Sixteen rounds of mutation in an antibody Fv against 2-dehydropantoate 2-reductase

The target is 2-dehydropantoate 2-reductase from a member of the Planctomycetota, given here as a sequence that may be one domain of the protein: MKIGVLGTGHVGGTLGARWAQNGHDVLFGSRDPQSEKAARLMETAGESARIGSVAEAASHGDVVLLASPWSTIQETIEAAGDLSGKVVIDCINPINATFTGLDLGHTESGAEKIAEWAPGAKVVKAFNTVSAATMKDADYGEHQAAVFFCGDDEGAKETVRQLAEELGLDPVDSGELAMARYLEPFAMLYIKVAIGQKWGGNFAFKVLRR
The binder is an antibody Fv, with heavy chain HC and light chain LC, and it starts as: VH: DVQLQESGPSLVKPSQTLSLTCSVTGDSIRNSLWSWIRKFPGNRLEYMGYVNIIGRTSYNPSLKSRISITRDTSKNQYYLDLNSVTTEDTATYYCANAGRGYWGQGTLVTVSA VL: DIVLTQSPATLSVTPGNSVSLSCRASQSVSTLLHWYQQKSHESPRLLIKAVSYRFSGIPSRFSGSGSGTDFTLSINSVETEDFGMYFCQQAYNKVSTFGGGTKLEIK

Nobody has measured binding here: every structure and every effect described below is computed by a structure prediction model. Numbering runs sequentially along each chain shown, so it does not follow the usual antibody schemes.

The modelled site on the target is strongly polar. One helix offers Arg18, Gln21 and Asn22, and a second stretch runs from Ala39 through Arg40, Met42, Glu43 and Thr44 to Ala45. Gly46, Glu47 and Ser48 form a loop leading into a strand with Arg50 and Ile51, and Asp137, Asp139 and Glu166 lie at the edge. In the starting design, HC Arg30 forms a salt bridge with target Asp139, and HC Asn52 hydrogen-bonds to target Asn22. From the light chain, Lys49 reaches the backbone of target Met42 and Ala45, His34 the backbone of target Glu47, and Tyr53 the backbone of target Pro33. This design is the first incumbent.

The first mutant carries two CDR-H1 mutations, HC R30F and HC S32D. From what the model says, the pair likely diminishes binding, and the incumbent stays. HC Arg30 had its salt bridge with target Asp139, while HC Ser32 only brushed target Gln21. The mutant has no pose reliable enough to read, but phenylalanine has no charge to offer Asp139, which probably contributes.

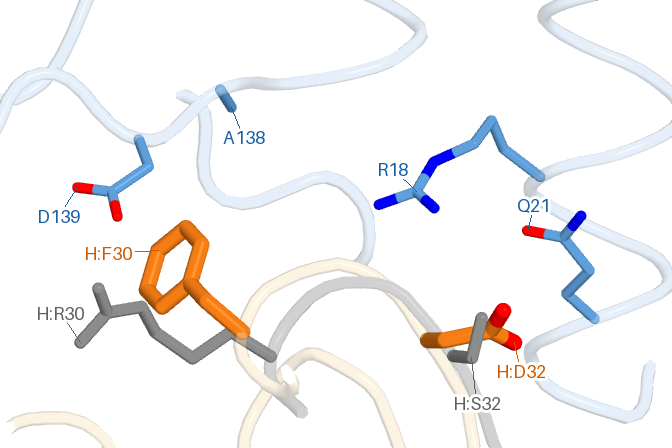
HC R30F and S32D in close-up with target Arg18, Gln21, Ala138 and Asp139; old side chains are gray, new ones orange and target residues blue. Only one of the repeated predictions is pictured each time, with dashes for its possible hydrogen bonds; some don't hold up in repeat predictions, and the text doesn't count them.

The next mutant combines HC I54M in CDR-H2, HC G99D in CDR-H3 and LC K49M in the framework. This form of the binder is predicted to grip the target far less tightly, so the incumbent is kept. HC Ile54 rested against target Glu166, HC Gly99 made a backbone hydrogen bond to target Glu47, and LC Lys49 bonded to the backbone of target Met42 and Ala45. The new contacts cannot be read with confidence. Methionine cannot replace lysine's hydrogen bonds, and an aspartate near Glu47 may be repelled, but the three effects are not separable.

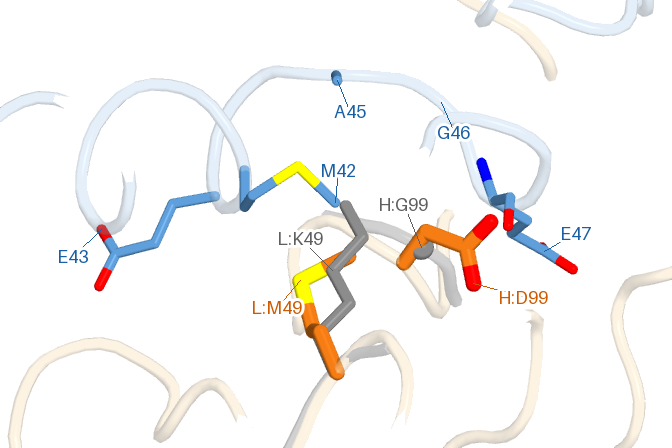
LC K49M and HC G99D, laid onto the earlier design's pose, with target Met42, Glu43, Ala45, Gly46 and Glu47.

Now HC A98K and HC G99H go together into CDR-H3. It is predicted binding to the target that is assessed, and this variant binds much less strongly than the incumbent, which remains in place. HC Ala98 had only a light touch on target Glu47, and HC Gly99 gave its backbone hydrogen bond to the same residue. The model settles on no dependable pose. A lysine might have been expected to suit an acidic neighbor, so charge does not explain the result; the added bulk may.

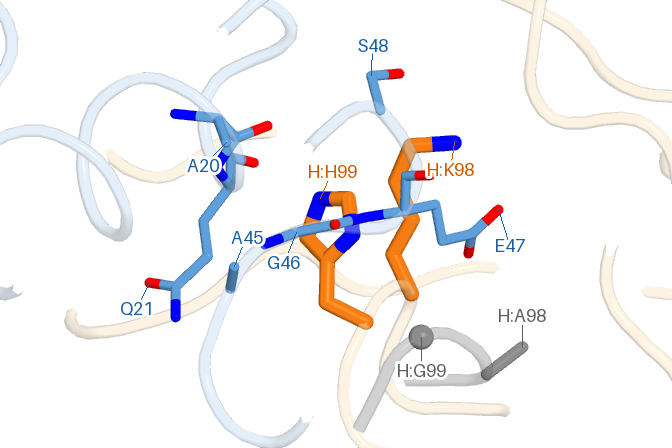
HC G99H and A98K, laid onto the earlier design's pose, with target Ala20, Gln21, Ala45, Gly46, Glu47 and Ser48.

Another mutant takes HC N52S in CDR-H2 with LC S52T and LC F55K in CDR-L2. If the binder is given all three, it will likely bind the target far worse, and the incumbent holds. HC Asn52 both hydrogen-bonded to and packed against target Asn22, LC Phe55 packed on target Glu43, and LC Ser52 had no steady partner. The mutant's own contacts are too uncertain to use. Serine is a shorter polar group than asparagine and may not reach Asn22 as well, though the loss cannot be pinned on one mutation.

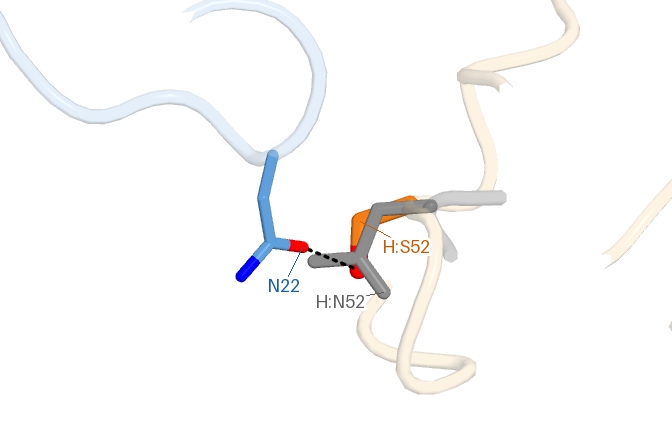
HC N52S in close-up with target Asn22.

HC R100A in CDR-H3 is then paired with LC S96D in CDR-L3. From what the model says, the combination likely diminishes binding by a wide margin, and it is not carried forward. HC Arg100 skimmed target Gln21, Glu43 and Thr44, and LC Ser96 skimmed target Glu47. No trustworthy pose emerges for the mutant. One plausible reason is charge: a positive group near Glu43 is lost while a negative one arrives near Glu47.

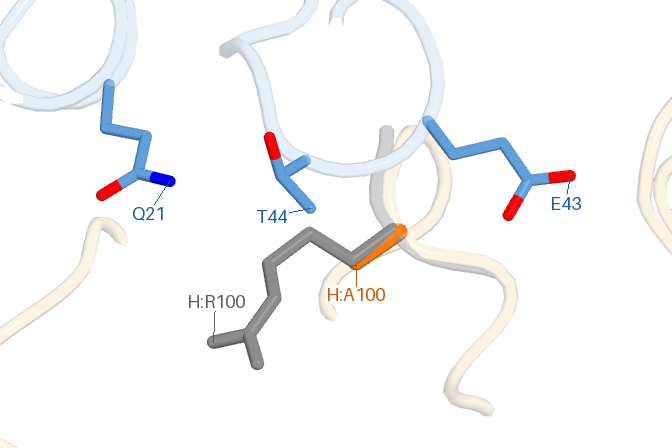
HC R100A, laid onto the earlier design's pose, with target Gln21, Glu43 and Thr44.

The same heavy-chain position is tried as HC R100K, alongside LC S30P and LC L32F in CDR-L1. This form of the binder is predicted to grip the target far less tightly, leaving the incumbent unchanged. LC Ser30 hydrogen-bonded to target Arg50, and LC Leu32 packed on target Ser48 and Arg50. What replaces those contacts is not modelled with confidence. Proline's side chain cannot hydrogen-bond to Arg50, which may matter, but the trial does not separate the three mutations.

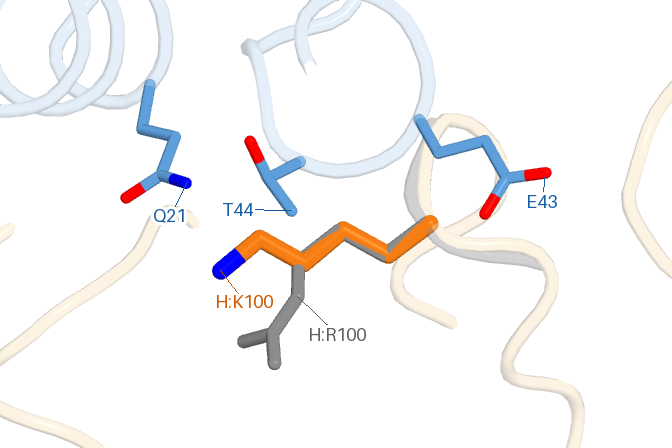
HC R100K, laid onto the earlier design's pose, with target Gln21, Glu43 and Thr44.

A single mutation follows, LC S52Q in CDR-L2. It is predicted binding that is assessed, and this variant binds more strongly than the incumbent, so it becomes the new one. LC Ser52 had no steady contact, whereas LC Gln52 hydrogen-bonds to target Gln34. HC Ser32 also gains a hydrogen bond to target Gln21, and LC Lys49 one to the backbone of target Gly46. The longer amide side chain likely helps by reaching a polar partner that serine does not.

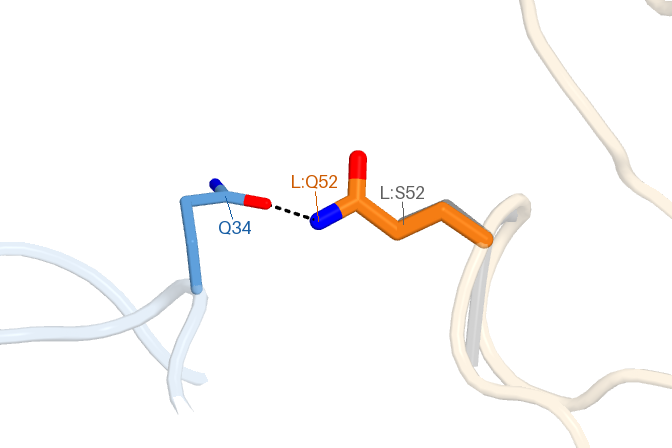
LC S52Q in close-up with target Gln34.

On this background, LC K49Y is combined with LC A91G in CDR-L3. If the binder is given both, it will likely bind the target worse, and the incumbent stays. LC Lys49 was bonded to the backbone of target Met42, Ala45 and Gly46; LC Tyr49 instead packs on target Asn22 and Gly23. LC Ala91 packed on target Glu47 and made a backbone hydrogen bond to target Ser48, and Gly91 keeps neither. The whole binder is posed differently, so a residue-by-residue explanation is unsafe.

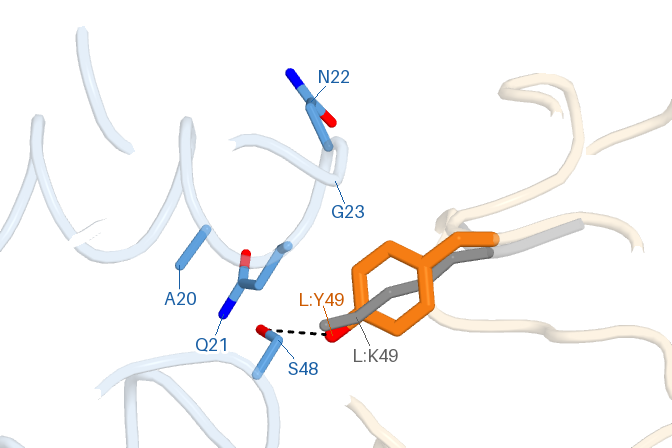
LC K49Y, with the old binder laid onto the new pose, and target Ala20, Gln21, Asn22, Gly23 and Ser48.

The next mutant has HC S32Q in CDR-H1 with LC F55M and LC S56T in CDR-L2. From what the model says, the trio likely enhances binding, and it is carried forward. HC Gln32 keeps the hydrogen bond to target Gln21, and LC Met55 still packs on target Glu43. LC Thr56 retains its bonds to target Glu43 and adds one to target Arg40. HC Arg100 now packs on target Thr44, while LC Lys49 gives up the Gly46 backbone. The extra bond to Arg40 may help, but the gain belongs to the three together.

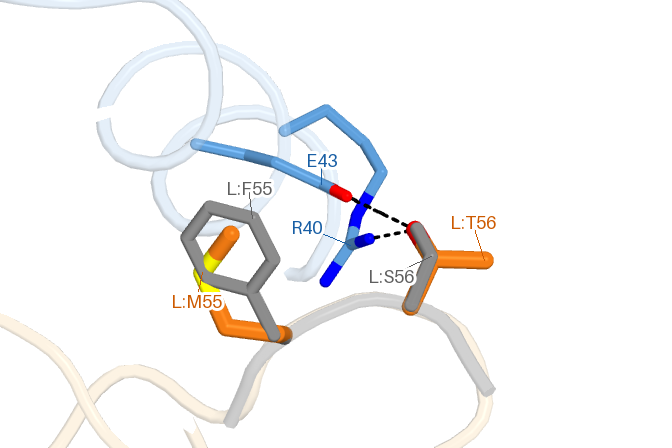
LC S56T and F55M in close-up with target Arg40 and Glu43.

HC I53G in CDR-H2 and LC S30D in CDR-L1 come next. This form of the binder is predicted to grip the target far more tightly, and it is the new incumbent. HC Ile53 packed on target Arg18 and Asn22; Gly53 instead shares a backbone-to-backbone hydrogen bond with target Gln21. LC Asp30 turns the hydrogen bond with target Arg50 into a salt bridge. HC Asn31 shifts from target Asp137 to Arg18, and HC Leu33 gains a backbone bond to Gln21. Opposite charges at LC position 30 plausibly help, though credit is shared.

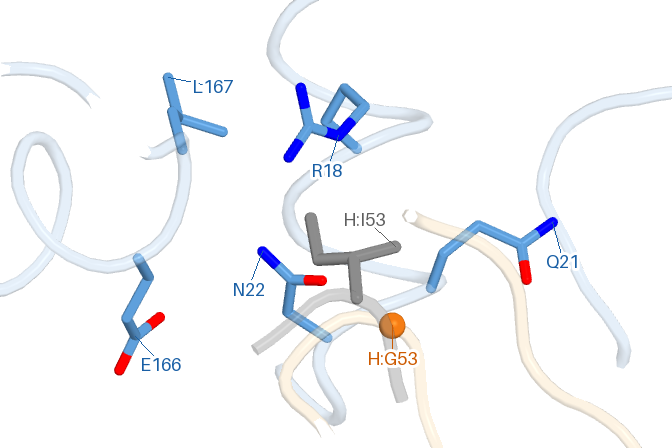
HC I53G in close-up with target Arg18, Gln21, Asn22, Glu166 and Leu167.

HC N31L, HC R100N and LC K49S are then introduced together. It is predicted binding that is assessed, and this variant binds far less strongly than the incumbent, which stands. HC Asn31 hydrogen-bonded to target Arg18, HC Arg100 grazed target Glu43, and LC Lys49 held the backbone of target Met42 and Gly46. The mutant's pose is too doubtful to interpret. Leucine cannot hydrogen-bond to Arg18 and serine is much shorter than lysine, so lost polar contacts are a likely cause.

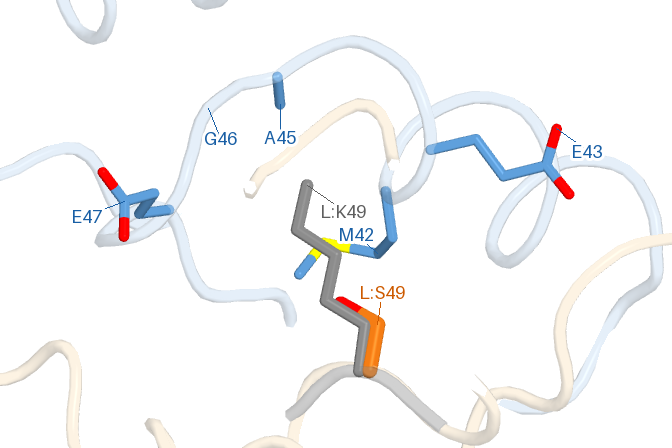
LC K49S, laid onto the earlier design's pose, with target Met42, Glu43, Ala45, Gly46 and Glu47.

HC G99A tests CDR-H3 alone. If the binder is given this mutation, it will likely bind the target worse, so the incumbent is retained. HC Gly99 lay lightly against target Glu43, Gly46 and Glu47, while Ala99 packs on Gly46 and Glu47. HC Tyr47 loses its packing on Glu47, and LC Lys49 trades the Gly46 backbone for that of Ala45. Even one added methyl group may crowd this spot, although the contacts alone do not settle it.

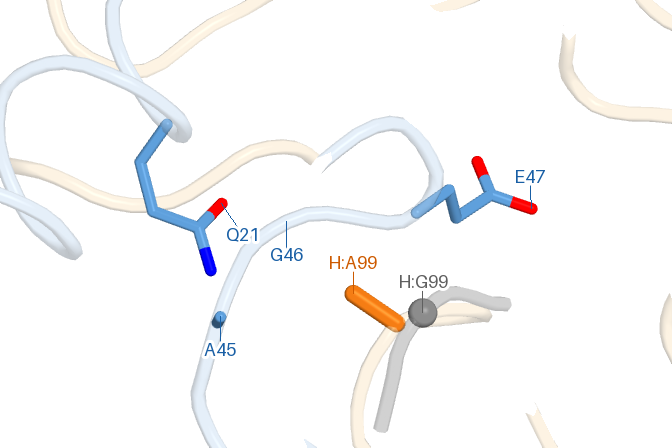
HC G99A in close-up with target Gln21, Ala45, Gly46 and Glu47.

The following mutant joins HC I54L, HC R100K and LC S96Y. From what the model says, the three likely enhance binding, and they are carried forward. HC Leu54 keeps the packing of Ile54 on target Asn22 and Glu166. HC Lys100 packs on target Thr44, where Arg100 had only grazed Glu43. LC Tyr96 packs on target Glu47, where Ser96 had no steady contact, though LC Ala91 loses its backbone bond to Ser48. The larger tyrosine surface probably contributes, but no mutation is isolated.

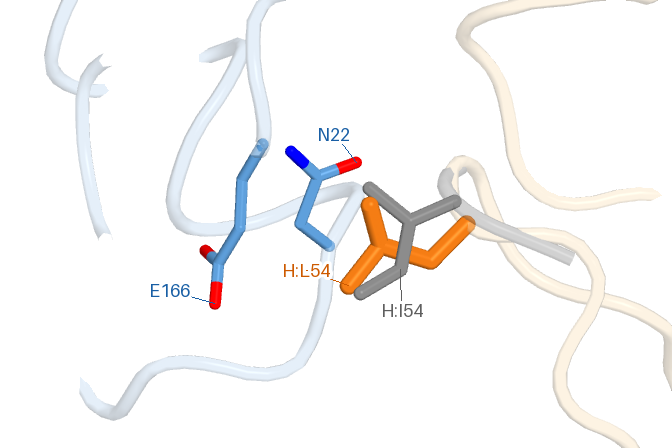
HC I54L in close-up with target Asn22 and Glu166.

HC L33P, HC L54D and HC G99I are now combined. This form of the binder is predicted to grip the target far less tightly, and the incumbent remains. HC Leu33 made a backbone hydrogen bond to target Gln21, HC Leu54 packed on target Asn22 and Glu166, and HC Gly99 lay close to Glu47. The replacements have no dependable pose. An aspartate beside Glu166 would place like charges together, one likely problem among three changes.

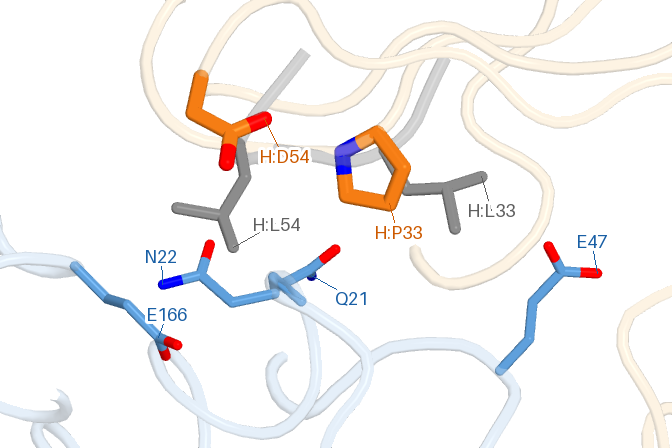
HC L54D and L33P, laid onto the earlier design's pose, with target Gln21, Asn22, Glu47 and Glu166.

HC N31D is paired with HC K100Y. It is predicted binding that is assessed, and this variant binds far less strongly than the incumbent, which is kept. HC Asp31 gains a salt bridge with target Arg18 but loses the bond of Asn31 to the backbone of target Lys136. HC Tyr100 hydrogen-bonds to target Gln21 and the backbone of Thr44, and packs more widely than Lys100. Yet HC Leu33 and Gly53 both lose their backbone bonds to Gln21. Those losses may outweigh the gains, but the contacts do not fully explain so large a drop.

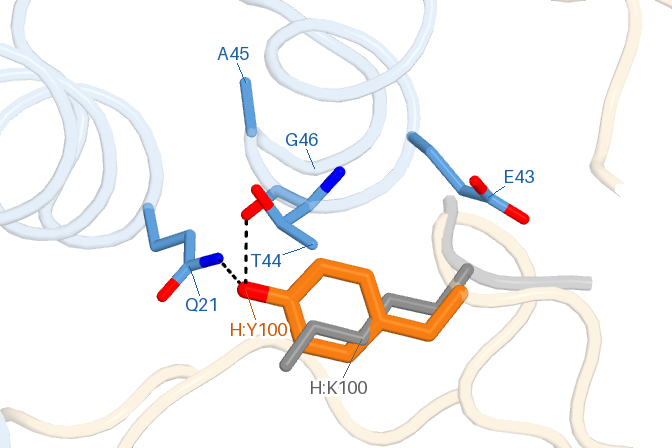
HC K100Y in close-up with target Gln21, Glu43, Thr44, Ala45 and Gly46.

LC H34F changes CDR-L1 alone. If the binder is given this mutation, it will likely bind the target far worse, so the incumbent is unchanged. LC His34 hydrogen-bonded to the backbone of target Glu47; Phe34 packs on Glu47 instead, and HC Tyr47 loses its packing there. The likely reason is that an aromatic ring without a polar group cannot replace the hydrogen bond.

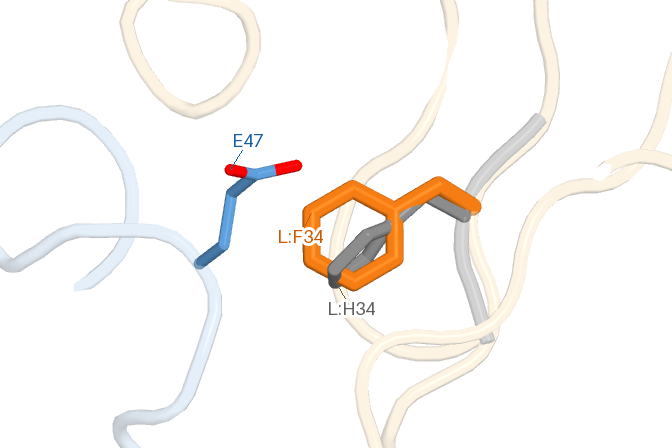
LC H34F in close-up with target Glu47.

The best design overall is therefore the HC I54L, HC R100K, LC S96Y mutant, with the earlier gains beneath it, and it is predicted to bind far better than the start: VH: DVQLQESGPSLVKPSQTLSLTCSVTGDSIRNQLWSWIRKFPGNRLEYMGYVNGLGRTSYNPSLKSRISITRDTSKNQYYLDLNSVTTEDTATYYCANAGKGYWGQGTLVTVSA VL: DIVLTQSPATLSVTPGNSVSLSCRASQSVDTLLHWYQQKSHESPRLLIKAVQYRMTGIPSRFSGSGSGTDFTLSINSVETEDFGMYFCQQAYNKVYTFGGGTKLEIK

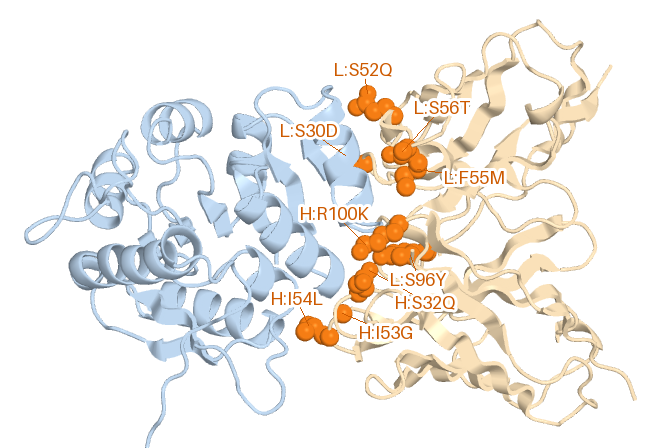
The whole final complex, target pale blue and binder pale orange, with the side chains that differ from the start as orange spheres.

Overall, the predictions favor a binder that answers this polar surface with matched charges and hydrogen bonds. Around target Glu47, LC His34 is best kept, since phenylalanine alone is predicted to cost a great deal. HC Gly99 is best left as glycine: alanine alone looks worse, and aspartate, histidine and isoleucine all sit in losing combinations. Tyrosine at LC 96 appears in a winning group and aspartate in a losing one, in keeping with an acidic neighbor.

LC Lys49 seems to need its long, polar side chain for the backbone around target Met42 to Gly46; methionine, tyrosine and serine all accompany losses, though never alone. An acid at LC 30 suits target Arg50, and HC Arg30 suits target Asp139. Glutamine at LC 52 is the one gain seen in isolation, although its bond to target Gln34 is not among the final design's listed contacts. At LC 55 and 56, methionine and threonine are favored as a pair.

On the heavy chain, Asn31 and Asn52 are worth keeping for target Arg18 and Asn22, as their replacements appear only in losing groups. Glycine at 53 goes with backbone pairing to target Gln21, and leucine at 54 is preferred to aspartate beside Glu166. Lysine at 100 appears in both a losing and a winning group, so it is acceptable in the final setting rather than proven helpful. What to avoid is acid placed near target Glu47 or Glu166, bulk at HC 99, and greasy side chains where a hydrogen bond is already in place.